Sequence edits in a minibinder against Anaerococcus citrate lyase holo-[acyl-carrier protein] synthase

The target was citrate lyase holo-[acyl-carrier protein] synthase from Anaerococcus.

Target sequence: MGKYFKGKTYVDLKEVLENRDRRRKRIRKKLLIHPEKTVISYKLNIPGPEKINSGLVAIFDRGLKEITDKIKELAWDFEISEIWEAKTGKEAIILVDGDGFDVKRAMVDIEEGSSLARLFDIDVSRKGYDISRKDLGLSERKCLICDKPVTSCARSRRHSVEEMQACIEKILEDYLS

Starting binder sequence: MDELIKEVKEAIKMLTEENMDEHARILARDEERYLAGEISDEELEKALHEAQYYYIYLLEFEDADR

Computed backbone of the complex, before any changes:
């Protein structure tokens, strides 16, 4: 089997949906307390039941550094408000003193900057509004394996979970080498 | 009611609501084969889990893009 995807940690649909609900509540709470802030919710989008392992943690930490480096480069103040690690994955919430659309554009630049970054899921919210790629006139996220929209590949079952995990293993080998 | 069949029917509903018609069709076919005695509990459960993981994967991307 793969070096990192060994099936040691397993989540089911209920656990993922409950975590998704908790994530949304965390974001809403931050926006309520800090209505003037832009909120970044960062996680990885990983196919299959294994959402956490040492390789995925390394990828997450690299993406968090890329996010914070970009924020500093653009001279925005920020605070990493929460970081947590669970069997559903590692996630962070970051509060940023920047315009929501400017922040979203910067985060999309990160997501499009490398094959590794196709695993990043960097969501940007303002009070009462989630800012999307569509709001900026940008194309959908690309599939991990090919350049087609990821949603199209997932709906059509174009790639198996095993193929996608193997692709992630290759990305990890290149990154950690 | 069989808990596995209940889960399969709920998954088919969720897949249909998300326009994952190919996944819903495949799972519905596997449910029919199960009820006809053509595949095992384990085979149906595997089919269910595969559909659920694609559903989760798609959902995570659509959340980010909405």
């Amino acid at each position: 089997m793969g070096k990192y995807f060994k099936g040691k940690t397993y989540v089911d649909l209920k656990e993922v949906l409950e975590n998704r609900d908790r994530r949304r509540k965390r974001i809403r709470k931050k926006l309520l307390i800090h209505p003037e802030k832009t909120v970044i919710s960062y996680k990885l989008n990983i196919p299959g039941p294994e959402k956490i392992n040492s390789g995925l943690v390394a990828i997450f930490d690299r993406g968090l550094k890329e996010i914070t480096d970009k924020i500093k480069e653009l001279a925005w103040d920020f605070e990493i408000s929460e970081i947590w690690e669970a069997k559903t994955g590692k996630e962070a919430i970051i509060l940023v003193d920047g315009d929501g659309f400017d922040v979203k554009r910067a985060m999309v630049d990160i997501e499009e900057g490398s094959s590794l970054a196709r695993l990043f899921d960097i969501d940007v919210s303002r009070k009462g509004y989630d800012i999307s790629r569509k709001d900026l006139g940008l194309s959908e996220r690309k599939c991990l394996i090919c350049d087609k929209p990821v949603t199209s590949c997932a709906r059509s079952r174009r790639h198996s979970v095993e193929e996608m995990q193997a692709c992630i293993e290759k990305i990890l080998e290149d990154y950690l080498s | 009611m069989d808990e596995l069949i209940k889960e399969v029917k709920e998954a088919i509903k969720m897949l249909t609501e998300e326009n994952m018609d190919e996944h819903a069709r495949i799972l519905a076919r596997d449910e029919e084969r199960y009820l006809a005695g053509e595949i095992s509990d384990e085979e149906l459960e595997k089919a269910l889990h595969e559909a659920q993981y694609y559903y989760i994967y798609l959902l995570e991307f659509e959340d980010a893009d909405r």

All structures and changes in binding described here were computed, and none was checked by measurement.

1. The first variant introduced Y54N and F61I into the binder's third helix. Y54 had touched target R157 and hydrogen-bonded to the H159 backbone, while F61 lay against target N45, R141 and V150. On a first look, the pair was predicted to be binding-neutral and was not kept. N54 only grazed the target, and I61 retained N45 and V150, suggesting that neither ring was essential.

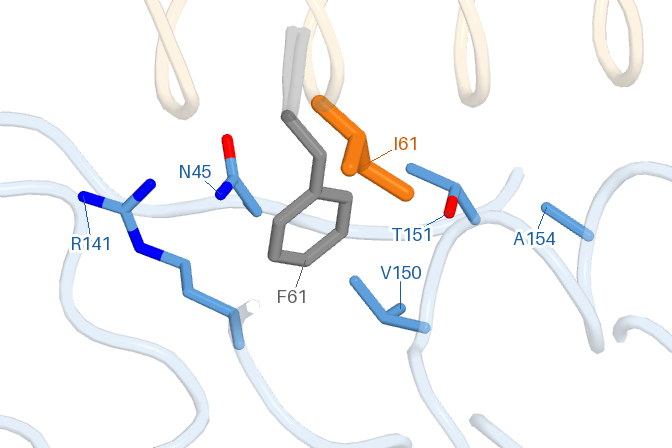
Binder edit F61I near target N45, R141 and V150, with the old side chain gray, the new one orange and target residues blue. Here and below, any dashes link polar atoms that lie close in one sampled model; the text follows the consensus of the predictions, so the two can differ.

2. N19W and D65N altered binder loop residues that had only brushed the target, at R155 and at S132, R133 and R141, respectively. Grafting them onto the parent sequence loosened its predicted grip. The complex could not be modelled reliably, leaving the cause unknown.

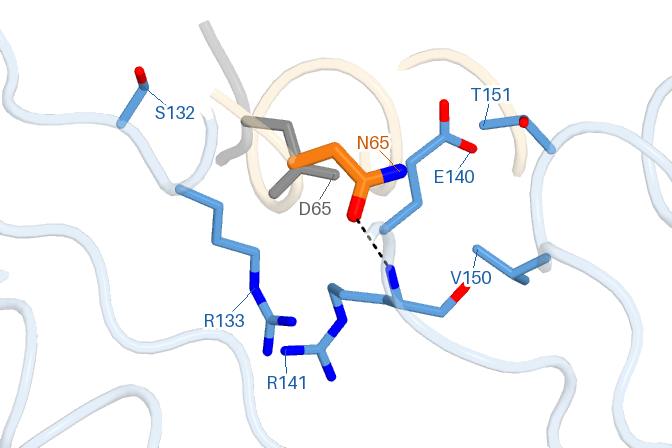
Binder edit D65N near target S132, R133 and R141.

3. H23N, in the second helix, was combined with F61L. H23 had hydrogen-bonded to the backbone of target A154 and R155 and touched R157; F61 contacted target N45, R141 and V150. The variant was expected to surpass the parent sequence in binding, and it replaced that sequence. N23 hydrogen-bonded to target R157, and L61 retained N45 and V150. An amide oxygen can accept a hydrogen bond from arginine and leucine suits valine, so either edit may have helped.

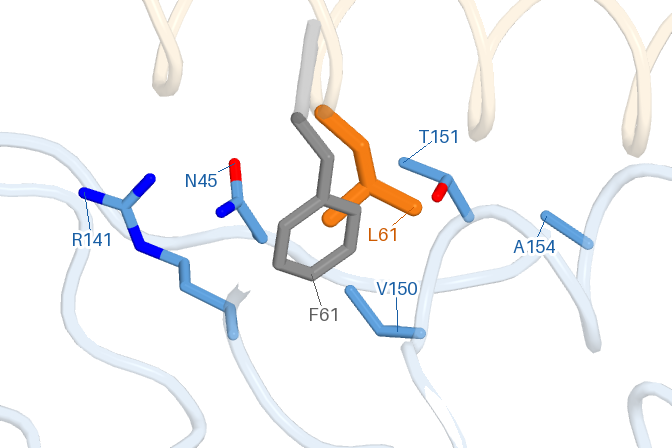
Binder edit F61L near target N45, R141 and V150.

4. N23R changed the residue bonded to target R157, and R66N removed a terminal positive charge near target R24. In predicted binding, this was a large step backward. Binder R23 still touched target R157 but lost the hydrogen bond, and N66 made only slight contact. Placing two arginines together may have outweighed any relief of repulsion at the terminus.

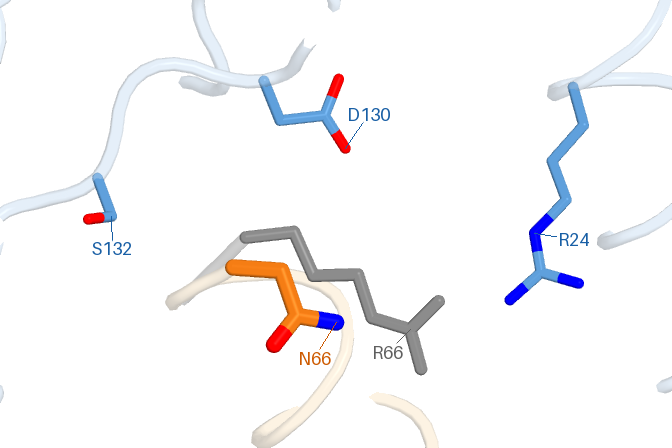
Binder edit R66N near target R24, D130 and S132.

5. Y57V and L61M were evaluated next. Y57 had rested against target I46, P47, A154 and M164, and L61 against N45 and V150. The resulting binder was predicted to be about as tight as the parent sequence, which was retained. V57 kept only target M164, but M61 reached P47 and A154, perhaps compensating for the missing ring.

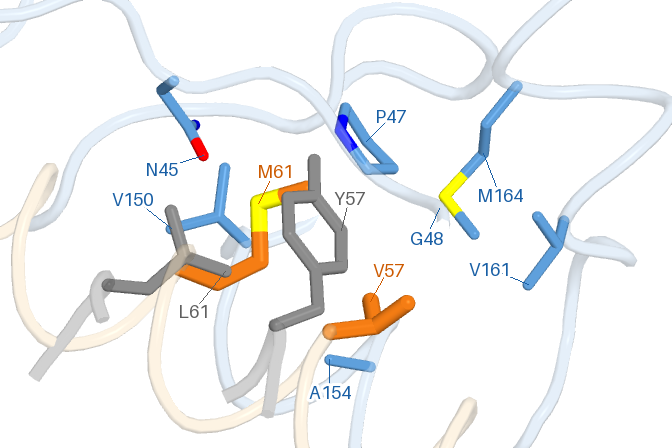
Binder edits Y57V and L61M near target P47, V150, A154 and M164.

6. A51Q enlarged a residue that grazed target R157, while E60V replaced one that touched target V16 and formed salt bridges with R23 and K43. The pair appeared, by computation, to hurt binding severely. No reliable binding arrangement emerged, so loss of the acid was only a possible cause.

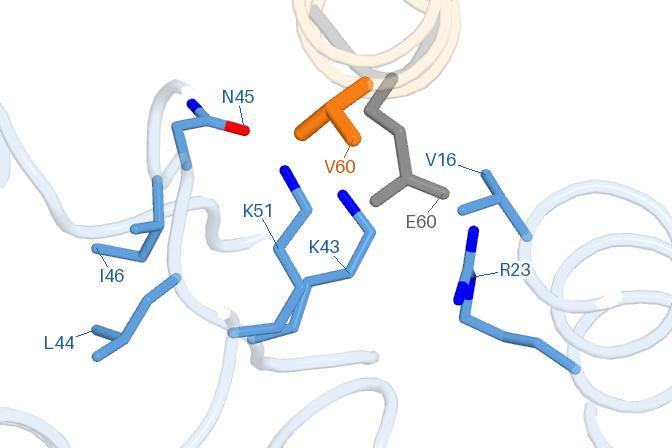
Binder edit E60V near target V16, R23 and K43.

7. E60F and L61Y put rings in place of the same glutamate and the leucine beside target N45 and V150. Adding them weakened the modelled hold on the target. F60 touched target V16, K43 and N45, and Y61 also reached R141, but binder A64 lost its backbone hydrogen bond to R141. The added bulk apparently did not make up for the lost polar interactions.

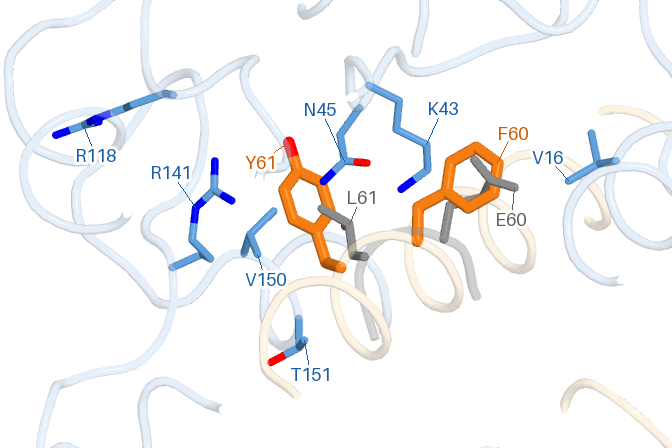
Binder edits E60F and L61Y near target V16, K43, N45 and R141.

8. E22D shortened a residue barely within reach of target S156, and I56R replaced one lying against target L13 and V16. The variant was expected to fall short of the parent sequence in binding. R56 kept those contacts and hydrogen-bonded to the target V11 backbone, while binder D63 lost its salt bridge to target R20. A charged group may have been costly on this nonpolar patch.

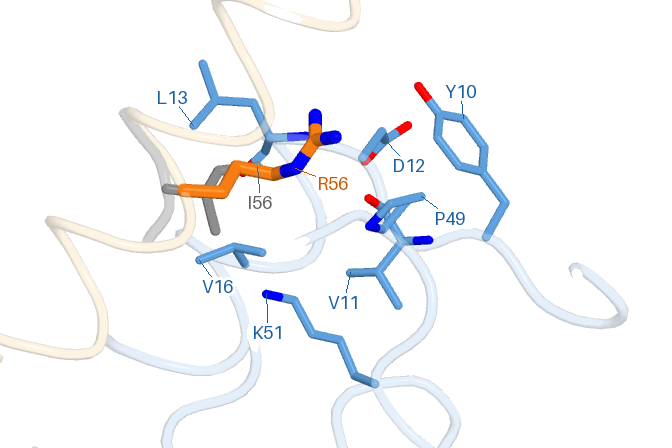
Binder edit I56R near target V11, L13 and V16.

9. M20F changed a loop residue resting on target R155, and E60K reversed the charge paired with target R23 and K43. For predicted binding, this was a setback. F20 preserved its contact, but K60 lost the salt bridges and approached target K51, making repulsion a plausible cause.

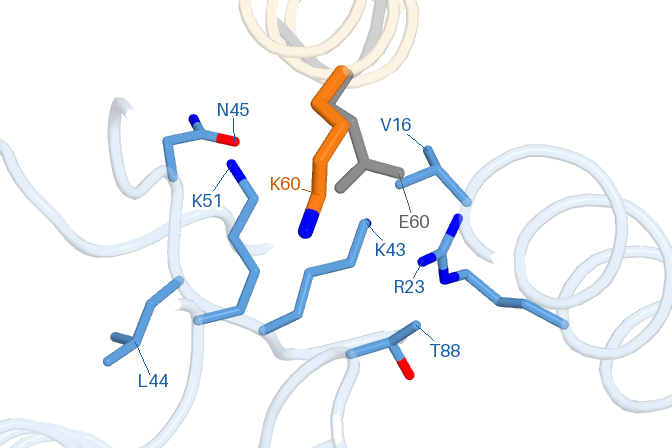
Binder edit E60K near target R23, K43 and K51.

10. N23E and D63Y altered the hydrogen-bond partner of target R157 and the acid bridging target R20 and R24. The product was modelled as a looser binder than the parent sequence. Binder E23 paired with target R155 instead, and Y63 found no stable contact. The new salt bridge seemingly could not replace what was lost.

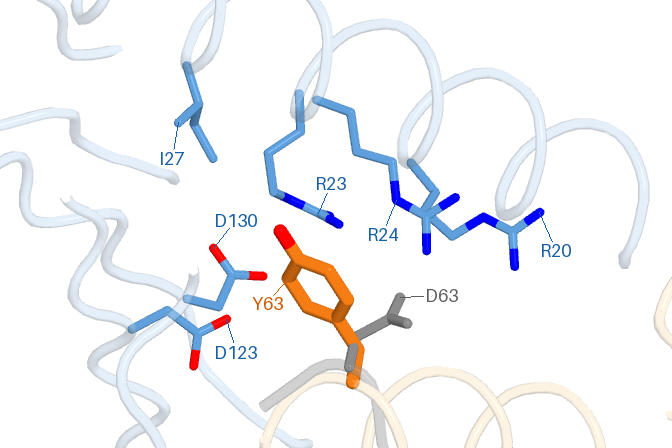
Binder edit D63Y near target R20, R23 and R24.

11. L58M and L59I exchanged leucines that lay against target T151, A154 and R155, and against target R20, respectively. Predicted binding appeared unaffected, and neither edit was carried forward. M58 retained T151 and R155 and I59 retained R20, suggesting tolerance of similar nonpolar side chains.

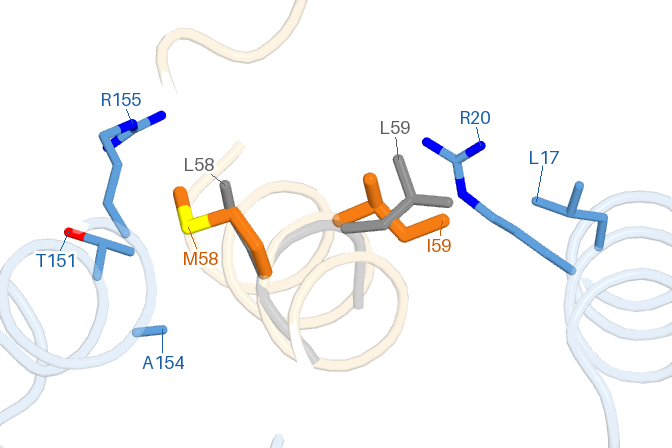
Binder edits L58M and L59I near target R20, T151 and R155.

12. L58F enlarged the residue beside target T151, A154 and R155. It came with A64G, at an alanine that touched target D121 and hydrogen-bonded through its backbone to R141. Introducing both left the predicted grip about the same, and the parent sequence stood. F58 retained T151 and R155, and G64 kept the backbone bond, which needs no side chain.

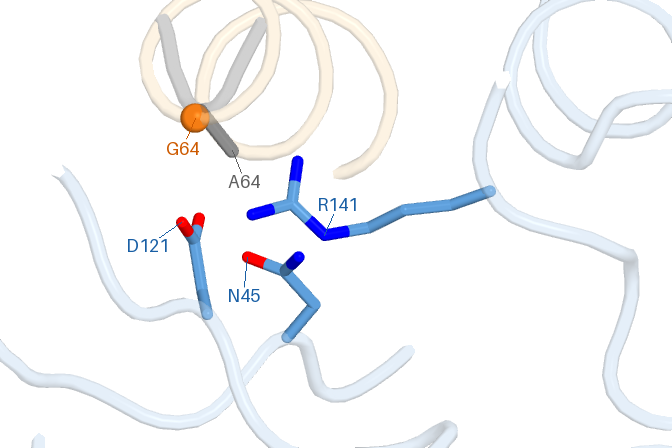
Binder edit A64G near target N45, D121 and R141.

13. M20A trimmed the residue on target R155, while Y57M replaced the ring against target I46, P47, A154 and M164. The variant was expected to trail the parent sequence in binding. A20 still touched R155, and M57 lost only I46. Since valine at binder position 57 had been tolerated alongside L61M, the contacts offered no clear explanation.

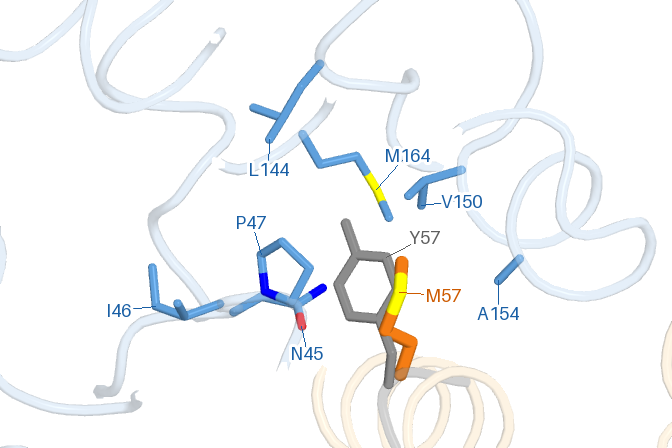
Binder edit Y57M near target I46, P47, A154 and M164.

14. I56L and D63E were conservative edits at residues facing target L13 and V16, and target R20 and R24, respectively. They were neither a gain nor a loss in predicted binding and were not adopted. L56 added target L17 and E63 kept the salt bridges, so chemical character seemed to matter more than exact shape.

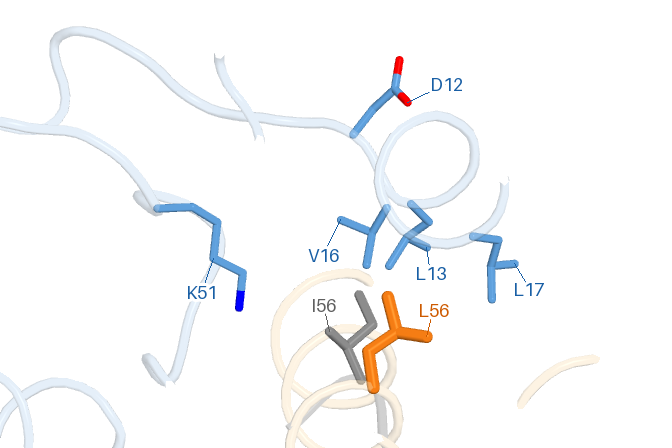
Binder edit I56L near target L13, V16 and L17.

15. N23G removed the amide bonded to target R157, and E60K again replaced the acid facing target R23 and K43. This combination gave a weaker predicted binder than the parent sequence. G23 scarcely reached R157, and K60 lay against K43 without a salt bridge. Both losses probably mattered, though they could not be separated.

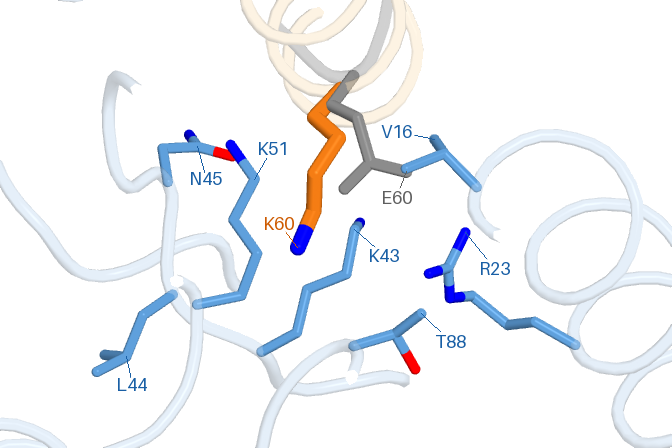
Binder edit E60K near target V16, R23 and K43.

16. L58E and L61Y replaced the leucines against target T151, A154 and R155, and against target N45 and V150. The computation indicated severe harm to binding. E58 formed a salt bridge with R155 but left T151 and A154, while Y61 again reached R141. Because methionine and phenylalanine had been tolerated at binder position 58, charge there was a likely liability, although L61Y may have contributed.

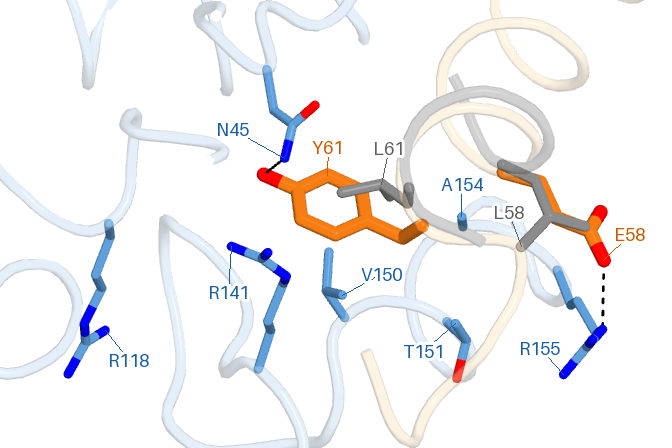
Binder edits L58E and L61Y near target R141, V150, T151 and R155.

17. Y54Q was paired with A64G. Y54 had touched target R157 and V161 and hydrogen-bonded to the backbone of H159 and V161; A64 contacted target D121 and R141. Grafting these edits greatly improved the predicted grip, and the variant became the parent sequence. Q54 kept the R157 contact and H159 bond, G64 barely met the target, and binder E50 now engaged target S160 and V161. Binder E60 lost its salt bridges to target R23 and K43 but paired with K51. Glutamine may have made room for E50 while reaching a backbone that asparagine had missed. A64G had been neutral alongside L58F, which pointed toward Y54Q without isolating it.

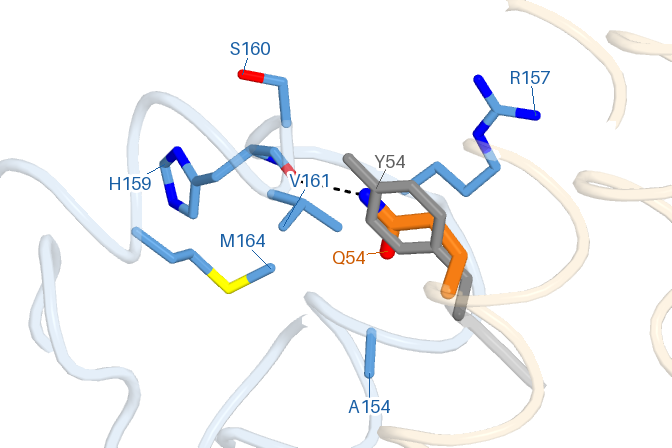
Binder edit Y54Q near target R157, H159, S160 and V161.

18. E18I changed a first-helix residue that grazed target R155, and L61E changed the leucine against target N45 and V150. The variant was expected to bind less well than the parent sequence. I18 made a backbone hydrogen bond to R155, and E61 bonded to N45 and formed a salt bridge with R141, but binder N23 lost its hydrogen bond to target R157. That loss, or the cost of placing a charge against V150, may have outweighed the gains.

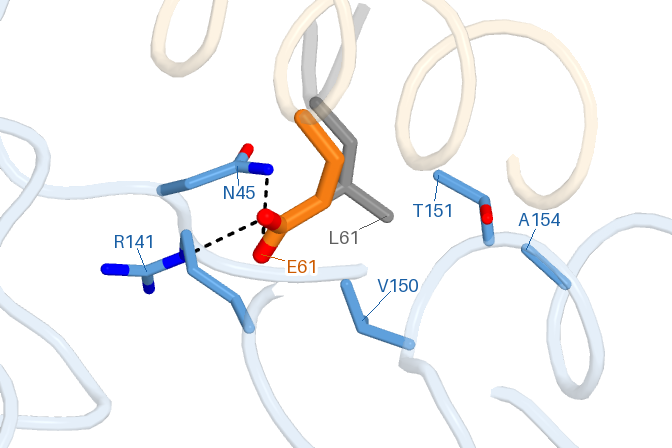
Binder edit L61E near target N45, R141 and V150.

Variant 17 was the best overall. It carried H23N, Y54Q, F61L and A64G, had a confidently modelled interface, and was predicted to bind far better than the starting design.

Final binder sequence: MDELIKEVKEAIKMLTEENMDENARILARDEERYLAGEISDEELEKALHEAQYQYIYLLELEDGDR

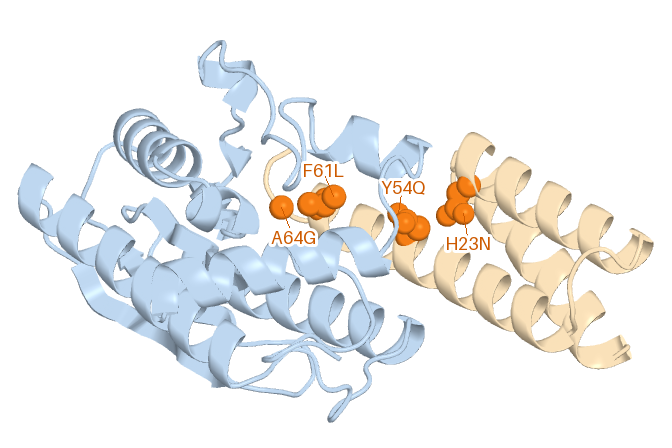
The final complex, with the target pale blue, the binder pale orange and side chains that differ from the start shown as orange spheres.

The predictions favored a binder whose third helix carried most of the interface. Nonpolar side chains suited position 56 against target L13 and V16, position 58 against T151 and R155, and position 61, with leucine preferred, against N45 and V150. Binder Y53 and Y57 covered the target loop from I46 to P49, although valine could replace Y57 when M61 was present. Neutral amides were favored at binder positions 23 and 54, bonding to target R157 and the H159 backbone, with binder E50 close by at target S160 and V161. Acids at binder positions 60, 62 and 63 matched the target's basic residues: K51, R155, and R23 and R24, respectively, in the final model.

Because edits came in pairs, individual effects remained inferences. The predictions nevertheless argued against removing the acids at binder positions 60 and 63, replacing N23 with glycine or a charged residue, putting tyrosine at 61, or introducing charge at 56, 58 or 61, even where a new salt bridge formed.